Stepwise redesign of a nanobody against the toxin RelG

The target was the toxin RelG from unclassified Bacteroidales.

Target sequence: MYNVIFSKKAEKMLNKLPNDYYRLIKRHISSLEQNPRPFGYCKLVGSDDKYRIRTGDYRVVYSIKDDVLTVKVIKIDHRSEVYRV

Starting nanobody, numbered sequentially along the chain: QVQLVESGGGLVQAGGSLRLSCAASGSLDTIYVMGWYRQAPGKQRELVAAILTNGRIRYADSVKGRFTLSRDNAKNTVYLQMNSLKPEDTAVYYCNVWDIEDYWGQGTQVTVSS

Backbone model:
């Protein structure tokens, strides 16, 4: 079972979400504790350890370190934004 | 962006002890994982010990009971106390900080002679 932690940026965005999206995204993020590579995940281009999942109109970018059973949510972006790392 | 300063490696007889330290500086997020990996010649790099974000410590089975990892939060420094050293502990030991990116030290050689 993986431990899920949040970057400062991700935490701030999570706190700004409308209630419906907050609940949906929290549920999706909590499921990463059980399976950090769920159906529909994508590995980010140019990265060895960064992944994304889509939750409604949002993308959740996260990284995985299996050796310590930990997932770090890096950022949460609205789908319409151009992705830049 | 993140700099790691390692120290404490060297040559020691079997049964002896060494203490490794690693100080992290730079632009770290509030929450990160810090610890030690090692790589012996011809082998893959393996986890030795890491302090998780909840404060729990994960050890490789091969070092449990012999190695102790501790952290000084004020200095962003981890210490690996290695006791009852065996020749199979001979490796390059790498400090690792996992924040947004994965950061690695230059490595320090630990050699355990019989």
């Amino acid at each position: 079972m993986y431990n899920v932690i949040f970057s400062k940026k991700a935490e701030k965005m999570l706190n700004k979400l409308p209630n419906d999206y907050y609940r949906l995204i929290k549920r999706h993020i909590s499921s990463l504790e059980q399976n950090p590579r769920p159906f529909g995940y994508c590995k980010l281009v140019g990265s060895d350890d960064k992944y994304r999942i889509r939750t409604g109109d949002y993308r959740v970018v996260y990284s995985i370190k299996d050796d310590v059973l930990t997932v770090k949510v890096i950022k949460i972006d609205h789908r319409s934004e151009v992705y830049r790392v | 962006q993140v700099q790691l300063v390692e120290s404490g490696g060297g040559l020691v007889q079997a049964g002896g002890s060494l203490r490794l330290s690693c100080a992290a500086s730079g632009s770290l997020d509030t929450i990160y994982v810090m610890g030690w990996y090692r790589q012996a010649p011809g082998k893959q790099r393996e986890l030795v010990a890491a302090i998780l974000t909840n404060g729990r410590i994960r050890y490789a089975d091969s070092v449990k009971g012999r190695f102790t990892l501790s952290r000084d939060n004020a200095k962003n420094t981890v210490y690996l106390q290695m006791n009852s050293l065996k020749p199979e502990d001979t490796a390059v030991y790498y400090c690792n900080v996992w924040d947004i990116e994965d950061y690695w030290g230059q490595g320090t050689q630990v050699t355990v002679s019989s």

All structures and binding effects described here were computed, and none has been tested experimentally.

The first step changed the nanobody's isoleucine 31 to glutamate and valine 33 to proline, both in CDR1. Ile31 had rested against the target's Ile5 and made a backbone hydrogen bond to its Lys72, while Val33 touched its Val68. The variant ranked lower than its parent, the starting design, and was dropped. It could not be placed reliably on the target. A charge beside a hydrophobic residue, or a proline distorting the backbone, could each have been responsible.

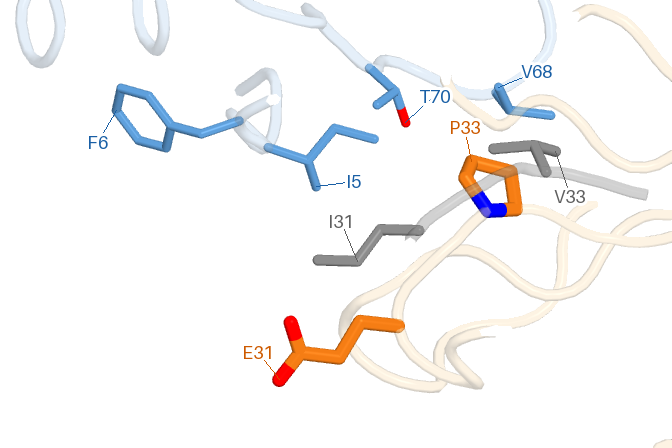
Isoleucine 31 to glutamate and valine 33 to proline, with old side chains in gray, new ones in orange and target residues Ile5, Phe6, Val68 and Thr70 in blue. Only one of the repeated predictions is pictured each time, with dashes for its possible hydrogen bonds; the text counts only contacts that most of the models share.

Next came isoleucine 31 to glycine and, in CDR2, arginine 58 to phenylalanine. Arg58 had lain against the target's Val68 and Leu69 and hydrogen-bonded to its Asp67 backbone. Predicted affinity increased, and this design became the parent. Gly31 kept the backbone bond to the target's Lys72, and Phe58 covered the same hydrophobic pair, probably suiting it better than a charged group. The nanobody's Tyr37 and Arg56 also gained hydrogen bonds to the target's Lys65 and Asn3, respectively.

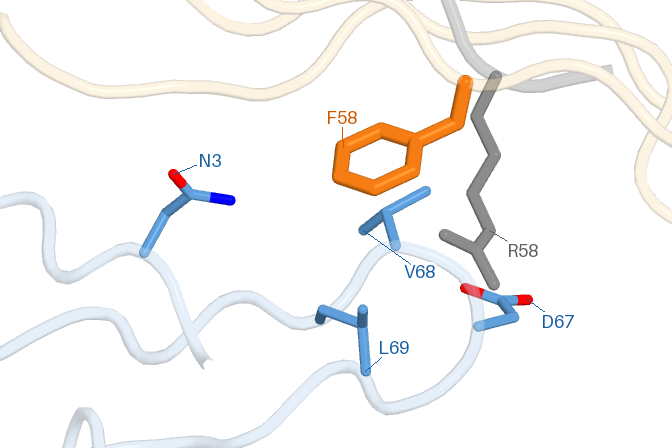
Arginine 58 to phenylalanine, with target residues Asn3, Asp67, Val68 and Leu69.

In CDR3, asparagine 96 was changed to aspartate and isoleucine 100 to leucine. Asn96 had only grazed the target's Lys65, and Ile100 had leaned on its Ile74. The pair was predicted to be neutral, so the parent stayed. Asp96 formed a salt bridge with that lysine, but the nanobody's Tyr37 lost its bond to it, perhaps an even trade. Leu100 made a backbone hydrogen bond to the target's Lys50.

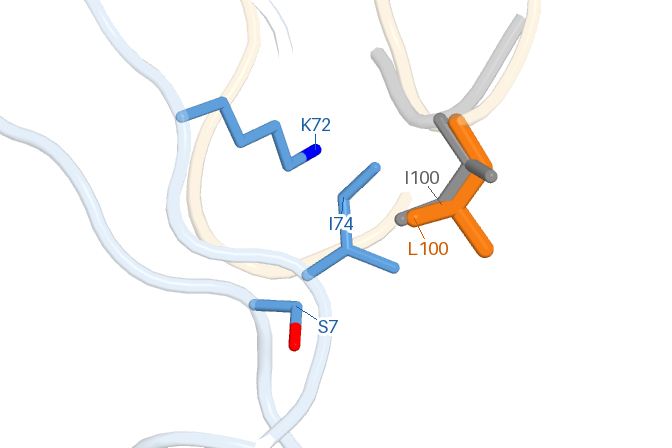
Isoleucine 100 to leucine, with target residues Ser7, Lys72 and Ile74.

The following step combined leucine 28 to serine with aspartate 99 to glutamate. Leu28 had no consistent contact, whereas Asp99 formed a salt bridge with the target's Lys72. This variant underperformed in silico and was discarded. Ser28 gained a backbone hydrogen bond to the target's Lys8, but Glu99 scarcely reached Lys72. The longer side chain probably held the same charge in a less useful place.

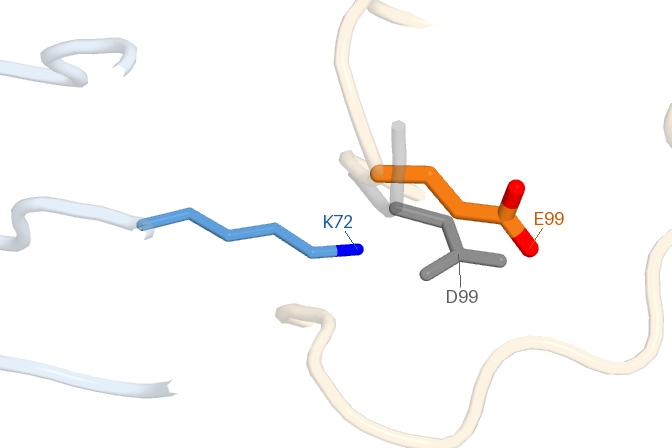
Aspartate 99 to glutamate, with target residue Lys72.

Threonine 30 to aspartate was then tried with leucine 52 to lysine. Thr30 had touched the target's Lys8 and hydrogen-bonded to its Phe6 backbone, and CDR2's Leu52 had contacted its Asn3. The design was predicted to bind more weakly and was set aside. Lys52 added hydrogen bonds to the target's Thr70 and Val68 backbone, but Asp30 lost the Phe6 bond and sat near the target's Glu11. That repulsion, along with the loss of the nanobody's Tyr37 bond to Lys65, may have outweighed the gains.

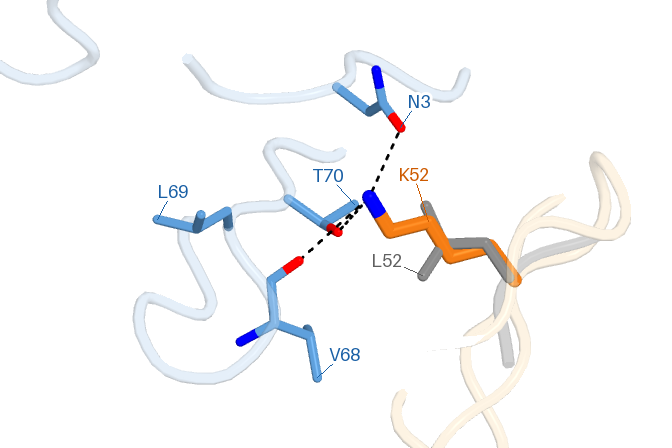
Leucine 52 to lysine, with target residues Asn3, Val68, Leu69 and Thr70.

Another step changed phenylalanine 58 to tyrosine and isoleucine 100 to leucine, at residues that had touched the target's Val68 and Leu69, and its Ile74, respectively. Predicted affinity was essentially unchanged, and the parent was retained. Tyr58 stayed on Val68 and hydrogen-bonded to the target's Asn3, while Leu100 made only glancing contacts. Either aromatic ring seemed acceptable at 58.

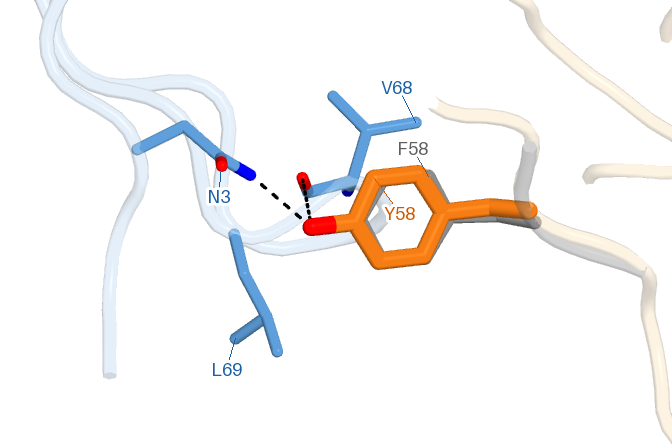
Phenylalanine 58 to tyrosine, with target residues Asn3, Val68 and Leu69.

Aspartate 29 to threonine was paired with glycine 31 to lysine. Asp29 had touched the target's Ser7, hydrogen-bonded to its Lys8 backbone and formed a salt bridge with its Lys72, to which the Gly31 backbone also bonded. The variant ranked far lower and was rejected. No dependable binding mode emerged. Removing an acid and adding a base beside the target's lysines plausibly spoiled the charge match.

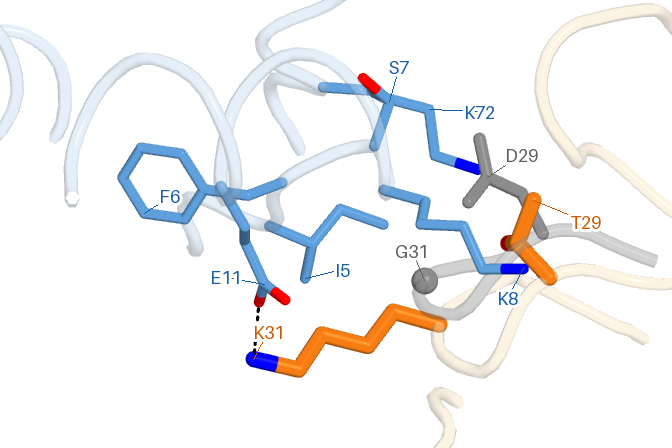
Aspartate 29 to threonine and glycine 31 to lysine, with target residues Ile5, Phe6, Ser7, Lys8, Glu11 and Lys72.

Then came aspartate 29 to histidine and phenylalanine 58 to isoleucine, replacing the partner of the target's Ser7, Lys8 and Lys72 and the ring over its Val68 and Leu69. These changes were predicted to be strongly deleterious and were not kept. The placement was again uncertain. Loss of the Asp29 carboxylate was a shared suspect with the previous step, though the missing ring could also have mattered.

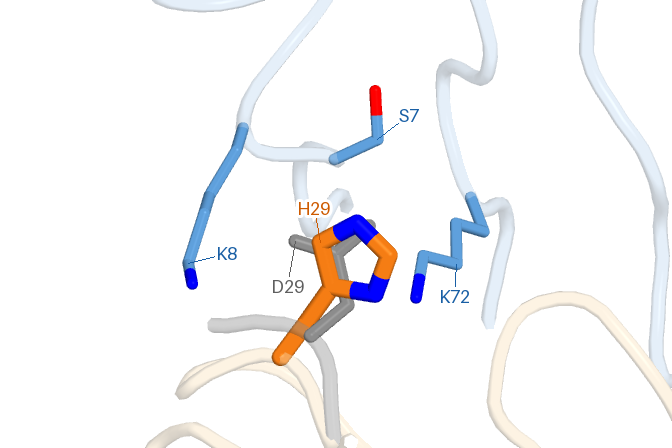
Aspartate 29 to histidine, with the variant overlaid on the parent's pose beside target residues Ser7, Lys8 and Lys72.

The next changes were leucine 52 to aspartate and isoleucine 100 to aspartate, where the old side chains had met the target's Asn3 and Ile74, respectively. The variant outperformed the parent in silico and replaced it. Asp52 touched the target's Ile5, and Asp100 lay against its Lys72 and Ile74. The nanobody's Thr30 and Asn54 gained hydrogen bonds to the target backbone at Lys8 and Val4, and Val33 reached the target's Thr70, although Tyr37 lost its bond to Lys65. Neither acid made a salt bridge, so the benefit may have come from better seating of the loops.

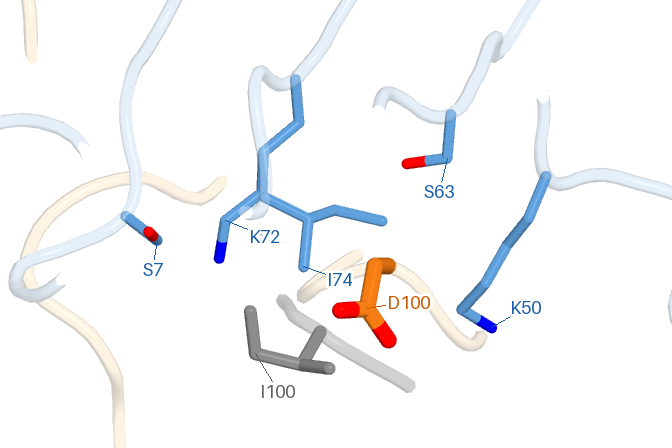
Isoleucine 100 to aspartate, with target residues Ser7, Lys50, Ser63, Lys72 and Ile74.

Glycine 31 to valine and tyrosine 32 to leucine followed. In this parent the Gly31 backbone bonded to the target's Phe6 and Lys72, and Tyr32 merely brushed its Ile5. Predicted affinity decreased sharply, and the parent stood. Val31 contacted the target's Ile5 and Phe6 and kept the Lys72 bond, while Leu32 had no lasting contact. Hydrogen bonds from the nanobody's residues 29 to 31 to the backbone of Phe6 and Lys8 disappeared, suggesting that one or both changes had displaced CDR1.

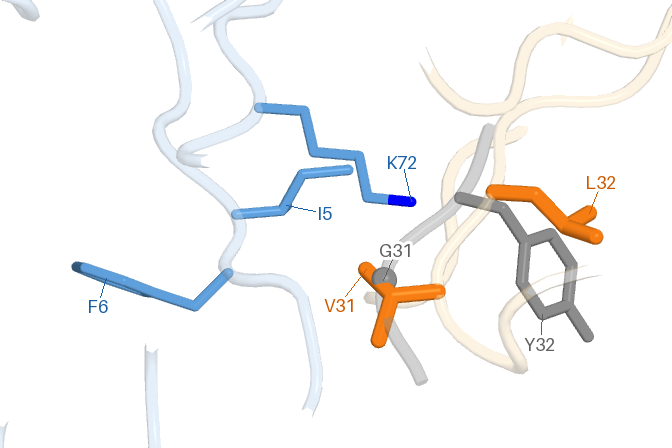
Glycine 31 to valine and tyrosine 32 to leucine, with target residues Ile5, Phe6 and Lys72.

In CDR3, tryptophan 98 was changed to phenylalanine and aspartate 100 back to isoleucine. Trp98 had lain across the target's Ser63, Ile64, Lys65, Thr70 and Lys72, with Asp100 against its Lys72 and Ile74. Predicted to bind more tightly, this design became the parent. Phe98 covered the same patch, and Ile100 touched the target only lightly. The framework's Tyr37 and Leu47 gained contacts with the target's Lys65 and Asp67, while Gly31, Asp52 and Asn54 lost theirs with the target's residues 4 to 6. The smaller ring may have let the framework settle closer.

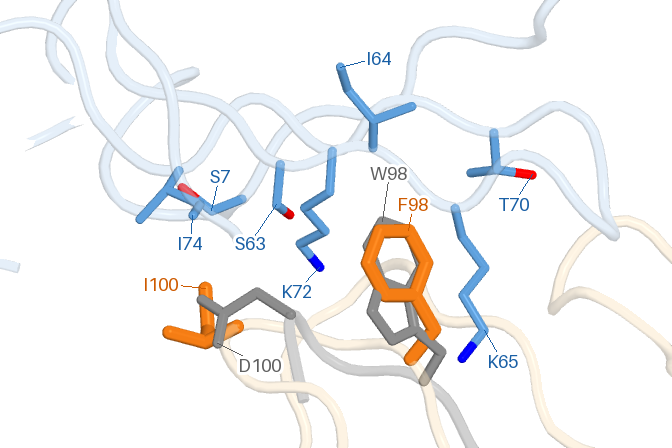
Tryptophan 98 to phenylalanine and aspartate 100 to isoleucine, with target residues Ser7, Ser63, Ile64, Lys65, Thr70, Lys72 and Ile74.

The next step took asparagine 54 to glycine and phenylalanine 98 to tryptophan. Asn54 had just skimmed the target's Asn3, and Phe98 had covered the patch around its Ile64 and Thr70. The variant ranked much lower and was dropped. Gly54 made no persistent contact, and Trp98 occupied the same patch. The nanobody's Gly31 regained its bond to the target's Phe6, while Asp102 stopped resting against the target's Lys65. These small shifts did not explain so large a fall.

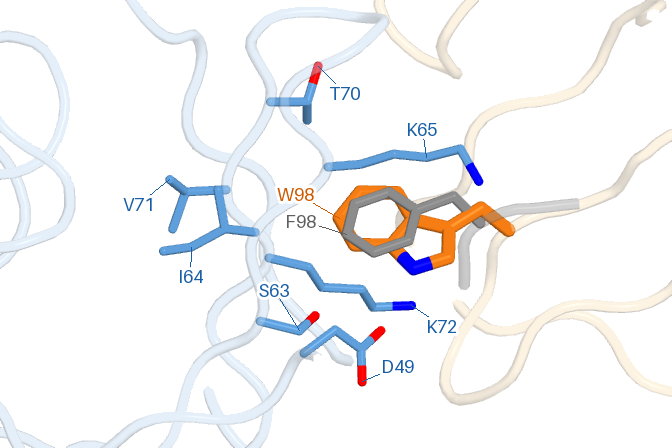
Phenylalanine 98 to tryptophan, with target residues Asp49, Ser63, Ile64, Lys65, Thr70, Val71 and Lys72.

Tyrosine 32 to arginine came with aspartate 52 to glutamate. Both old residues had been marginal, Tyr32 near the target's Ile5 and Lys72 and Asp52 near its Asn3. The design ranked level with the parent, which was kept. Arg32 remained peripheral, Glu52 hydrogen-bonded to the target's Asn3 and Thr70, and the nanobody's Arg56 bonded to the target's Leu69 backbone. Such bonds may have done little more than replace bonds to water.

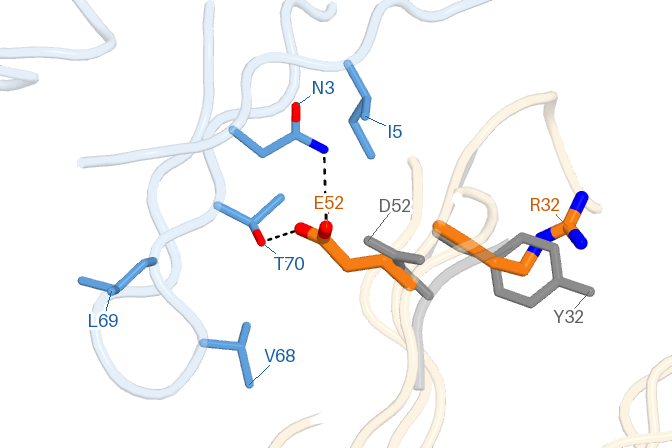
Tyrosine 32 to arginine and aspartate 52 to glutamate, with target residues Asn3, Ile5, Val68, Leu69 and Thr70.

Asparagine 96 to isoleucine and aspartate 99 to isoleucine replaced a hydrogen-bond partner of the target's Lys65 and a salt-bridge partner of its Lys72. The pair was predicted to be highly deleterious and was discarded. Ile96 made no regular contact, and Ile99 held Lys72 only through its backbone. The nanobody's Asp29 also lost its hold on the target's Ser7, Lys8 and Lys72. New contacts from Ile100 and Arg56 apparently could not compensate for stripping the lysines of polar partners.

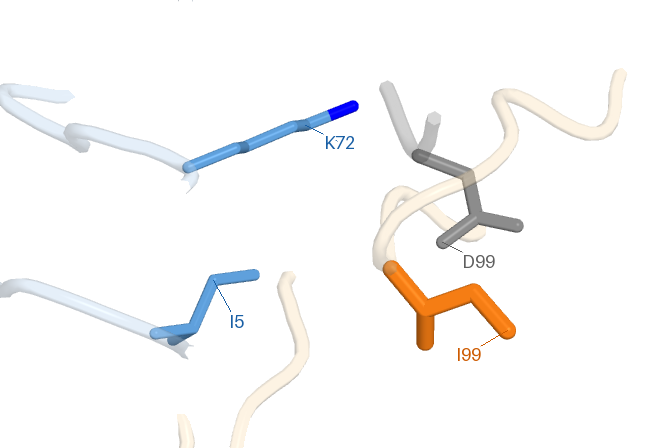
Aspartate 99 to isoleucine, with target residues Ile5 and Lys72.

Threonine 30 to serine was combined with phenylalanine 98 to tryptophan. Thr30 had leaned on the target's Lys8, and Phe98 on the patch around its Ile64 and Thr70. Predicted affinity decreased, leaving the parent in place. Ser30 hydrogen-bonded to the target backbone at Phe6 and Lys8, and Gly31 and Asn54 regained their bonds nearby. However, the nanobody's Tyr37, Leu47 and Asp102 lost packing against the target's Lys65 and Asp67. Trp98 covered its usual patch, but its bulk may have held that side of the nanobody away.

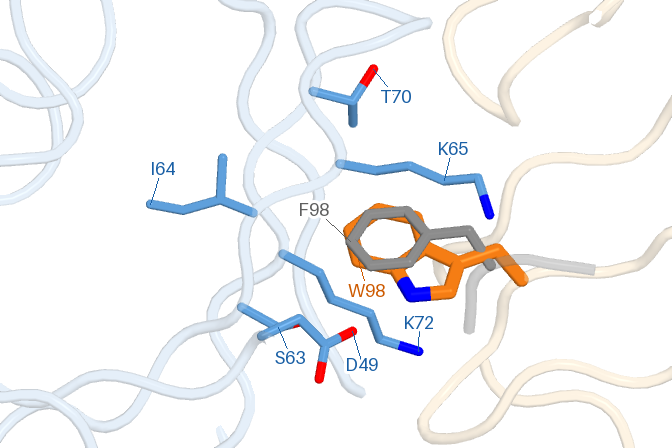
Phenylalanine 98 to tryptophan, with target residues Asp49, Ser63, Ile64, Lys65, Thr70 and Lys72.

Aspartate 29 to glutamate was tried with tyrosine 32 to leucine. Asp29 had engaged the target's Ser7, Lys8 and Lys72, while Tyr32 lightly touched its Ile5 and Lys72. The variant underperformed badly in silico and was rejected. Glu29 only grazed Lys8, Leu32 had no stable contact, and the nanobody's Gly31, Val33 and Leu47 lost contacts with the target's Lys72, Thr70 and Val68, respectively. The longer acid may have fitted poorly, but Leu32 had also accompanied the earlier disruption of CDR1.

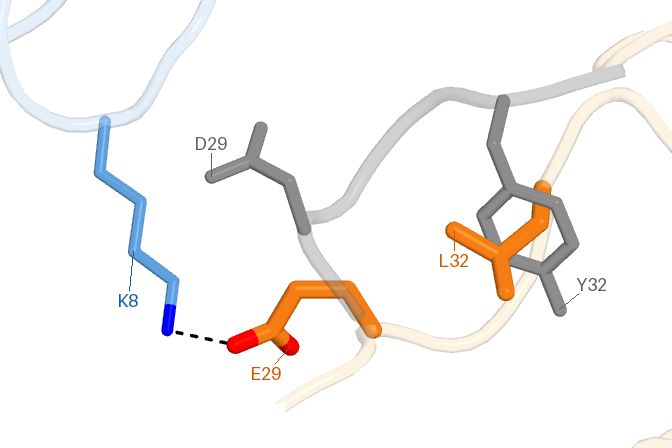
Aspartate 29 to glutamate and tyrosine 32 to leucine, with the parent overlaid on the variant's pose beside target residue Lys8.

The best design was the standing parent, which carried isoleucine 31 to glycine, leucine 52 to aspartate, arginine 58 to phenylalanine and tryptophan 98 to phenylalanine. It ranked far higher than the start, with a confidently modeled interface.

Final sequence: QVQLVESGGGLVQAGGSLRLSCAASGSLDTGYVMGWYRQAPGKQRELVAAIDTNGRIFYADSVKGRFTLSRDNAKNTVYLQMNSLKPEDTAVYYCNVFDIEDYWGQGTQVTVSS

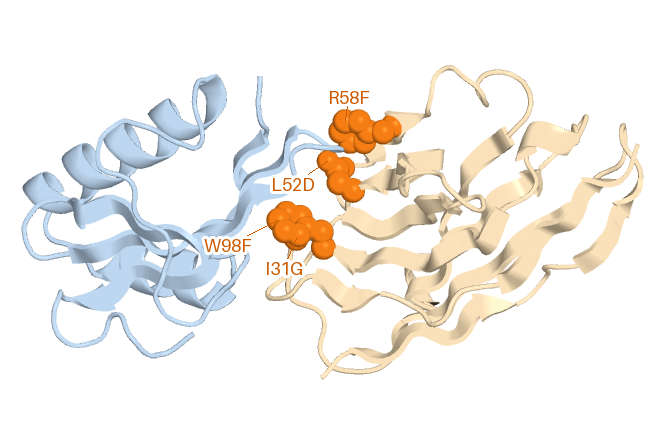
The final complex, with the target in pale blue, the nanobody in pale orange and side chains that differ from the start as orange spheres.

Because changes always came in pairs, individual preferences remained inferences. The predictions favored polar partners for the target's lysines: short aspartates at nanobody positions 29 and 99 and the Gly31 backbone for Lys72, Asn96 or Asp96 together with Asp102 for Lys65, and Glu101 for Lys50. They favored phenylalanine over tryptophan at 98, and an aromatic ring at 58 joining Val33 and Leu47 around the target's Val68, with Tyr37 bonded to its Asp67. Position 52 accepted either acid, and 100 was tolerant. The changes to avoid, by these predictions, were removing or lengthening the aspartates at 29 and 99, a charged or branched side chain in place of Gly31, leucine at 32, and an acid at 30 near the target's Glu11.